How does a small helical protein hold on to a patch of strands and loops where hydrophobic side chains lie among arginines, a glutamate and bare glycine backbone? It has to cover the oily parts while leaving the polar groups with suitable partners. The target here is an alkaline proteinase inhibitor/outer membrane lipoprotein Omp19 domain-containing protein from Ciceribacter, and the binder has 65 residues. Every complex described is a model, and every binding outcome is a prediction drawn from such models, not a measurement.

Target sequence: MTPGRLIPASASRIAWFLFAMTITLLSAKAAGAGPEQFVGRWNVQSGGTGECTVELRSERNDGRFVARATACTGALASVRAWKPVPRGLSLLGRDETVIVTFEPVRGILFGRLVDGTLVAMRRMHD

Starting binder: DEEQELILEALKKIVRKGKNPEEAYKLFMKLYKKNKLNDKAFKLLYQFVQFFVKDLEEEEEEEEQ

Predicted complex (target, then binder):
Amino acid sequence: MTPGRLIPASASRIAWFLFAMTITLLSAKAAGAGPEQFVGRWNVQSGGTGECTVELRSERNDGRFVARATACTGALASVRAWKPVPRGLSLLGRDETVIVTFEPVRGILFGRLVDGTLVAMRRMHD
Amino acid sequence: DEEQELILEALKKIVRKGKNPEEAYKLFMKLYKKNKLNDKAFKLLYQFVQFFVKDLEEEEEEEEQ
Repeated sequence: MTPGRLIPASASRIAWFLFAMTITLLSAKAAGAGPEQFVGRWNVQSGGTGECTVELRSERNDGRFVARATACTGALASVRAWKPVPRGLSLLGRDETVIVTFEPVRGILFGRLVDGTLVAMRRMHD
Repeated sequence: DEEQELILEALKKIVRKGKNPEEAYKLFMKLYKKNKLNDKAFKLLYQFVQFFVKDLEEEEEEEEQ
């Protein structure tokens, strides 16, 4: 197969297709709308309090994605898990209690606690 | 409640249109005055605007690296 086979000019076009297909496959993985888009560390601001940190993980515990709150107070201190929802994500406490549901605005997540307190999250860029 | 919704809507506009810290603070003052927010609402809106400005500043630092 290799000896005596000429590589025609169209071989560079075949290499282009393979390269383009490789890029498309990689892009498809990145374009997956799963929980990976939210995974990471987030700075959290609740109205009238200091900032705290919430880490959203891709690992699961009892079928739910793991979340950890650090230095959070009030309802946010009870965060144990999270789930994606159609317009963003929800932070969950024990027994699947929804603590806050967030919607994105230019990469900033906004939501309210059950008592109406405004909460925002911004991704940590570390 | 109506005041909390005004604060949230003002904040969303600031995040959508505030391309840099200076524009974000200008929008904050404009929307604060336009909506005639009281002192409590001013402090709350300002708190979240500062939070958003930190995001803008961190994005600028990443682009330089």

The binder's first helix lies against target Val105, Phe110 and Arg112, while its third reaches from target Gly47 to Arg122. Each round alters the working design, the best one so far, and all substitutions are in the binder.

What does Leu11Phe+Arg16Leu do to the starting design?

Result: Predicted affinity decreases. Phe11 rests on target Phe110 just as leucine does, so the ring finds no new partner. Leu16 still touches target Val105 but trades a backbone hydrogen bond to target Arg106 for packing against it. Either substitution could be responsible.

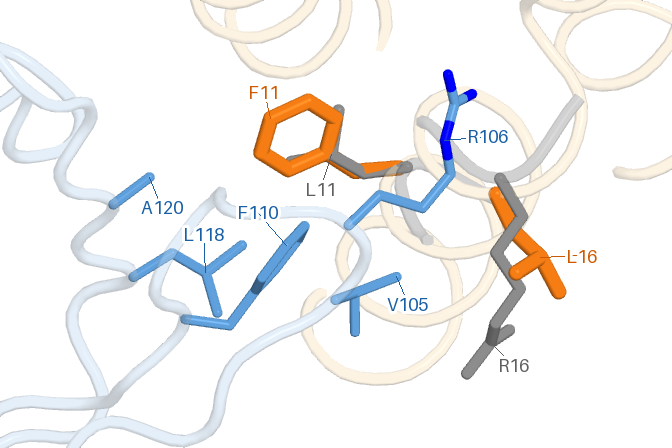
Leu11Phe and Arg16Leu near target Val105, Arg106 and Phe110, with old side chains gray, new ones orange and target residues blue. Each close-up shows one of several predicted models, with close polar atoms joined by dashes; the text follows the consensus of the predictions, so the two can differ.

How does Phe51His+Lys54Glu fare?

Result: It is predicted to weaken binding greatly. Binder Phe51 spreads across target Asn43 to Gln45, Glu51 and Ala120 to Arg122. The smaller, more polar histidine keeps only Gln45, Arg122 and a hydrogen bond to Glu51. Binder Lys54 forms a salt bridge with that same glutamate, whereas Glu54 has no lasting contact. Both losses plausibly matter.

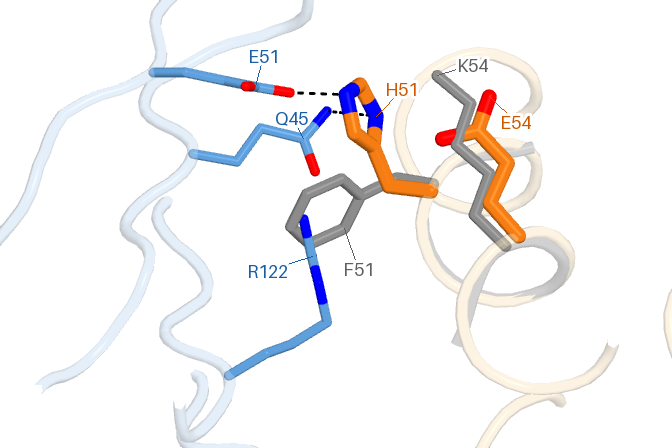
Phe51His and Lys54Glu beside target Gln45, Glu51 and Arg122, with the old binder laid onto the new pose.

What happens with Phe48Arg+Glu62Asp?

Result: The calculation strongly disfavors it, and no reliable complex emerges. Binder Phe48 covers target Gln45 to Gly47 and Leu118 to Ala120, while Glu62 only grazes target His125. Placing a charge on the largely nonpolar surface under Phe48 seems the likelier problem.

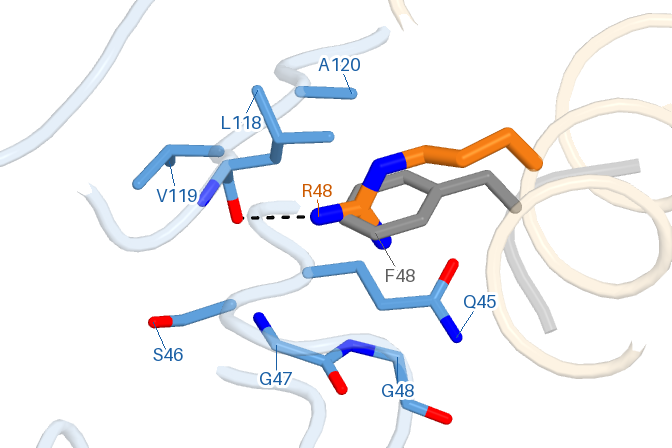
Phe48Arg with target Gln45 to Gly48 and Leu118 to Ala120.

And Lys12Glu+Phe48Tyr?

Result: This is expected to hurt badly, and again the binder's placement is uncertain. Glu12 reverses a charge beside target Val105. Tyr48 keeps the ring but adds a hydroxyl, which may lack room or a partner. Without a trustworthy model, these remain guesses.

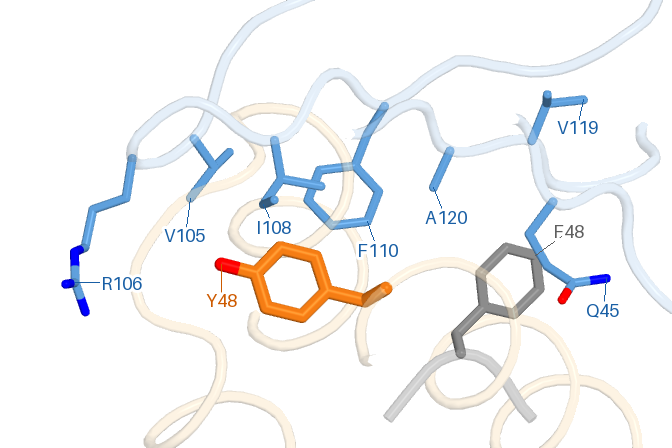
Phe48Tyr near target Gln45, Val119 and Ala120, with the variant laid onto the earlier design's pose.

What comes of Asp1Ser+Asp55Tyr?

Result: Predicted affinity increases, and this becomes the working design. Binder position 1 has no steady contact in either form. Asp55 sits against target Ile108 and Arg122, while Tyr55 packs on target Gly107 and Ile108 and hydrogen-bonds to the glycine's backbone. Binder Glu59 also gains a salt bridge to target Arg106. A ring probably suits Ile108 better than a carboxylate does, though the two substitutions are not tested apart.

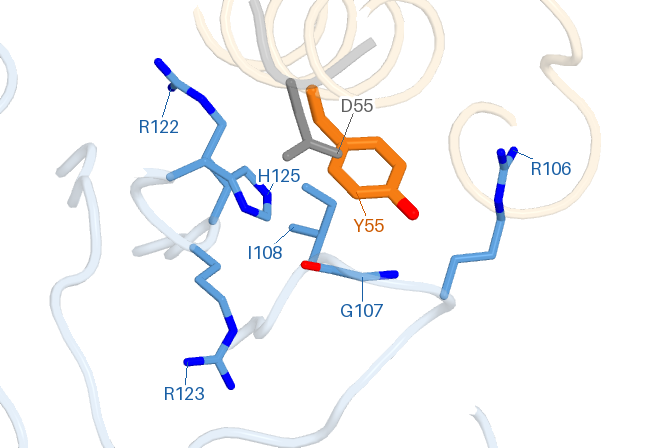
Asp55Tyr among target Arg106, Gly107, Ile108 and Arg122.

How does Lys12Glu+Glu58Ile compare with this working design?

Result: It is predicted to weaken binding. Ile58 gives up the salt bridge to target Arg122 and packs on target His125, while Glu12 hardly reaches target Val105. The complex does hold together with Glu12, which suggests that Phe48Tyr is the main trouble in the earlier pairing.

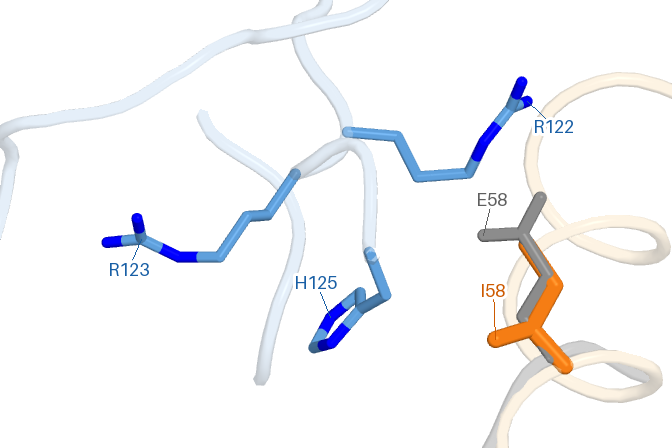
Glu58Ile beside target Arg122, Arg123 and His125.

What is the effect of Gln47Glu+Leu56Asp?

Result: Predicted affinity falls sharply. Binder Gln47 packs on target Gln45 and hydrogen-bonds to the backbone of target Gly48 and Thr49. Glu47 only skims this loop, perhaps because a carboxylate cannot donate hydrogen bonds as an amide can. Asp56, replacing a leucine that brushes target Arg106, forms a salt bridge with target Arg122, evidently too little to compensate.

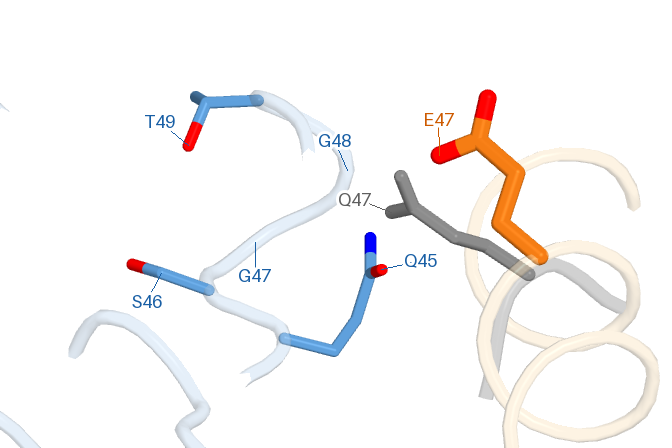
Gln47Glu against target Gln45 to Thr49.

Where does Lys12Phe+Phe52Trp lead?

Result: The pair is heavily disfavored by the calculation, which settles on no dependable pose. In the working design, Lys12 lies on target Val105, and Phe52 on target Arg106 and Ile108. Either bulkier replacement might crowd the interface, but there are no contacts to show it.

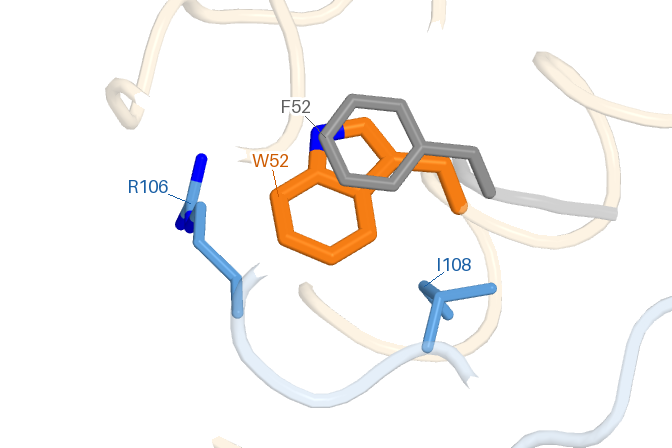
Phe52Trp by target Arg106 and Ile108, with the variant laid onto the earlier design's pose.

What about Lys12Arg+Arg16Leu?

Result: It is expected to hurt. Arg12 keeps the positive charge but makes scant contact with target Val105, and Leu16 packs on that valine as arginine does. These small differences explain little. Both rounds containing Arg16Leu lose ground, although neither isolates it.

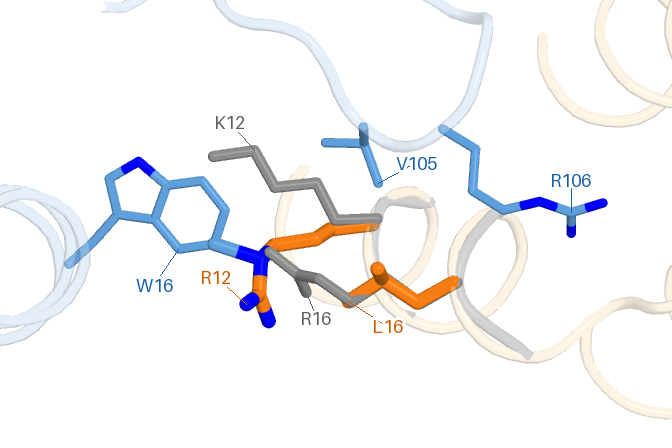
Lys12Arg and Arg16Leu near target Val105 and Arg106, with the old binder laid onto the new pose.

How does the binder respond to Tyr55Glu+Leu56Gly?

Result: Predicted affinity drops steeply. Glu55 leaves target Gly107 and Ile108 for Arg122, and Gly56 makes no steady contact. The binder shifts, and its Val15 and Gly18 lose interactions with target Arg106. Removing the ring probably costs packing, while glycine may also loosen the helix.

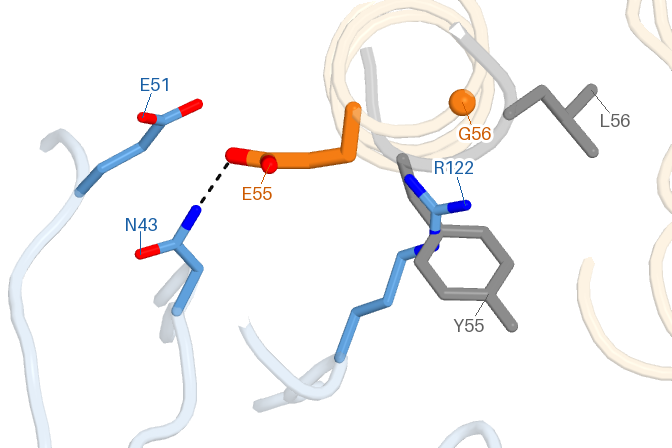
Tyr55Glu and Leu56Gly with target Asn43, Glu51 and Arg122, the old binder laid onto the new pose.

What follows from Gly18Arg+Phe52Leu?

Result: Binding is predicted to weaken greatly. Binder Gly18, in a loop, makes a backbone hydrogen bond to target Arg106. Arg18 loses it and brings a second positive charge close, which probably repels. Leu52 keeps target Ile108 but exchanges Arg106 for Phe110, and may share the blame.

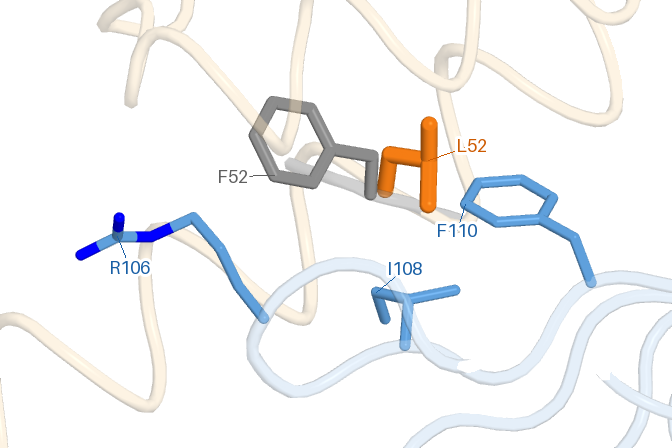
Phe52Leu with target Arg106, Ile108 and Phe110.

What does Gln4Ser+Glu62Leu bring?

Result: It is predicted to strengthen binding, and both substitutions join the working design. Ser4 keeps the backbone hydrogen bond to target Arg112 and adds one from its hydroxyl. Leu62 packs on target His125 without the hydrogen bond that glutamate makes there. The serine bond is a plausible contributor, but the credit cannot be divided. The gain comes even though the Tyr55 hydrogen bond and Glu59 salt bridge disappear, so neither looks essential.

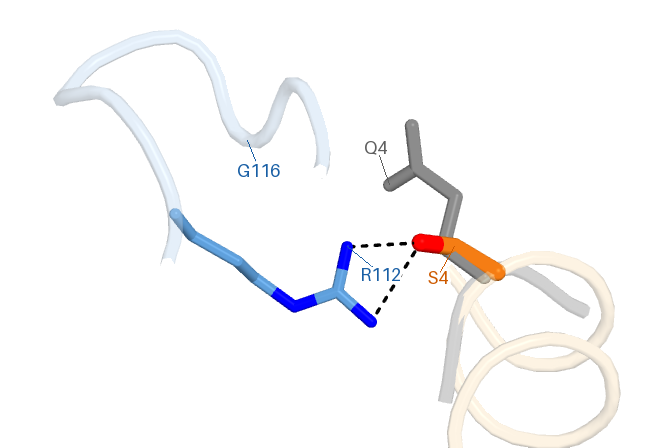
Gln4Ser beside target Arg112 and Gly116.

How does Val15Thr+Phe51His fare on this background?

Result: This is expected to hurt severely. His51 keeps none of phenylalanine's broad contact, and the binder moves. Thr15 retains target Val105, Phe110 and the backbone bond to Arg106, but no longer packs on Arg106 or Ile108. The larger structural loss is at binder position 51.

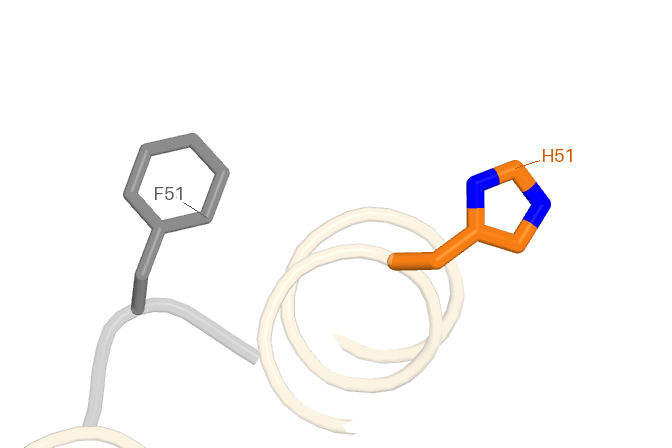
Phe51His with the old binder laid onto the new pose and no target residue close enough to draw.

What happens with Ser4Asn+Val53Ala?

Result: The calculation disfavors it. Asn4 holds the backbone bond to target Arg112 but lacks serine's side-chain bond, consistent with a useful role for the hydroxyl. Binder position 53 has no steady target contact either way, though alanine could alter packing within the binder.

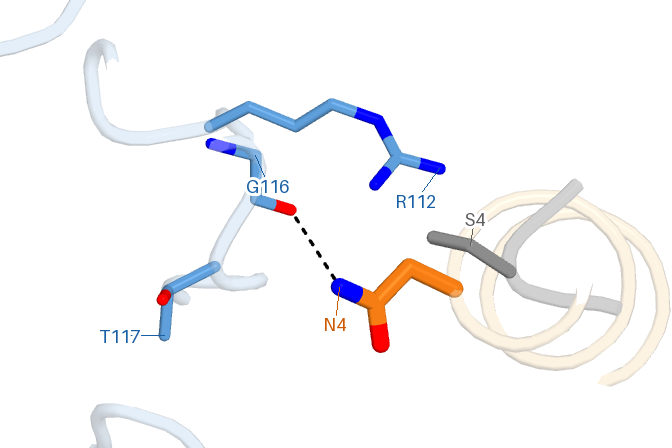
Ser4Asn near target Arg112, Gly116 and Thr117.

And Phe51His+Lys54Gln?

Result: Predicted affinity decreases greatly. His51 hydrogen-bonds to target Gln45 and Arg122 but covers much less surface than phenylalanine. Neutral Gln54 avoids lysine's charge clash with target Arg122, yet forfeits the salt bridge to target Glu51. The new polar contacts apparently cannot replace what is lost.

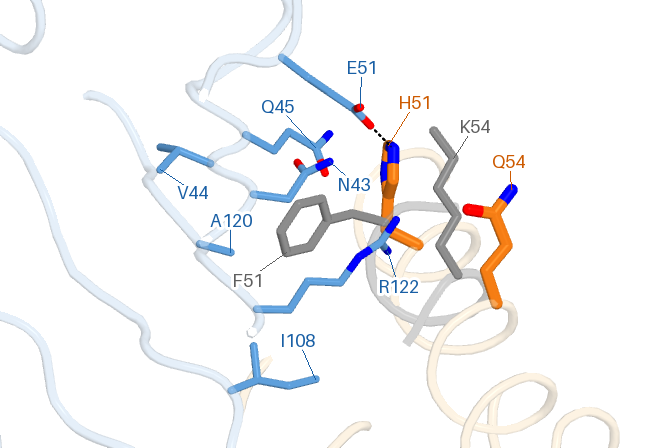
Phe51His and Lys54Gln facing target Asn43 to Gln45, Glu51, Ala120 and Arg122.

What is the effect of Val15Thr+Glu58Asp?

Result: Predicted affinity is about unchanged, so the working design stays. Thr15, similar in shape to valine, keeps target Val105, Ile108 and Phe110, and the shorter Asp58 still pairs with target Arg122. This tolerance points to Phe51His as the main cause of the large loss with Val15Thr+Phe51His.

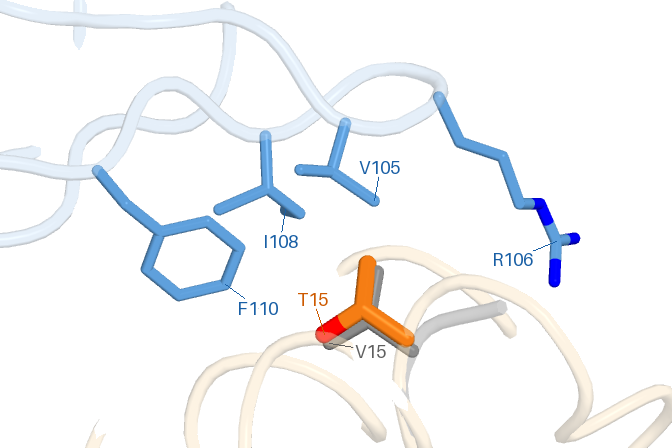
Val15Thr against target Val105, Arg106, Ile108 and Phe110.

How does Ser4Arg+Lys54Glu turn out?

Result: It is strongly disfavored by the calculation. Arg4 loses the side-chain bond to target Arg112, while reaching target Gly116 and the backbone of Asp115. Glu54 gains a salt bridge to target Arg122 but sits near the like charge of target Glu51. Pairing with that glutamate may be the more valuable option, although Arg4 could also contribute to the loss.

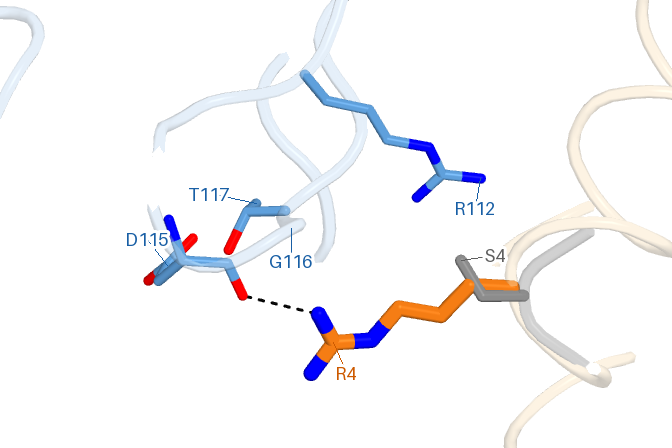
Ser4Arg among target Arg112, Asp115, Gly116 and Thr117.

What comes of Leu44Met+Leu62Tyr?

Result: Binding is predicted to stay much the same, and neither substitution is kept. Met44 lies on target Gly47 and Tyr62 on target His125, as the leucines do. These edge positions seem to accept more than one side-chain shape.

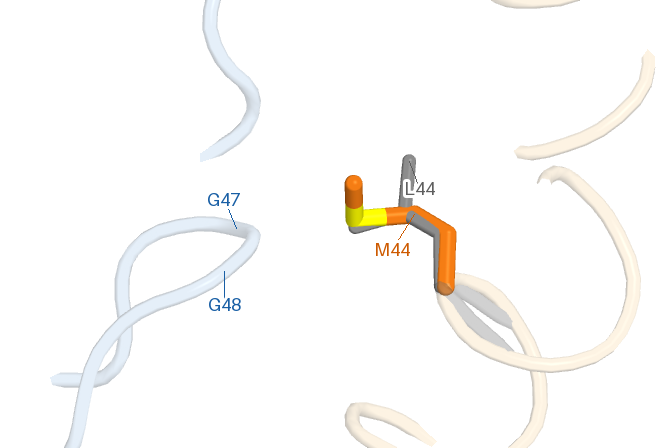
Leu44Met next to target Gly47 and Gly48.

The best design overall carries Asp1Ser+Gln4Ser+Asp55Tyr+Glu62Leu. Its predicted affinity exceeds that of the starting binder, and its interface is modeled with confidence.

Final binder: SEESELILEALKKIVRKGKNPEEAYKLFMKLYKKNKLNDKAFKLLYQFVQFFVKYLEEEEELEEQ

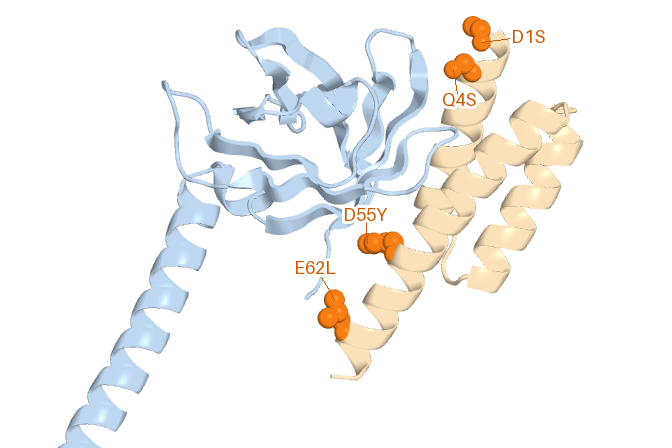
The whole final complex, with the target pale blue, the binder pale orange and side chains that differ from the start as orange spheres.

So what does this target want from a binder? The predictions favor an aromatic face on the third helix: Phe48 and Phe51 across the target strands bearing Gln45 and Ala120, with Phe52 and Tyr55 against target Ile108. Around it they favor matched polar groups, namely the Gln47 amide at the target's Gly48 and Thr49 backbone, Lys54 by target Glu51, and either acid at binder position 58 by target Arg122.

On the first helix, they favor serine at position 4 beside target Arg112, Leu11 on target Phe110, valine or threonine at 15, and Lys12 and Arg16 by target Val105. The following loop does best with Gly18 next to target Arg106. Binder positions 44 and 62 appear more forgiving.

The calculations argue against charged or more polar replacements for Phe48 and Phe51, resizing Phe52, acids at binder positions 47, 54 and 55, and a positive charge at 18. Because every substitution is tested with a partner, these preferences are inferences, best supported at binder position 51.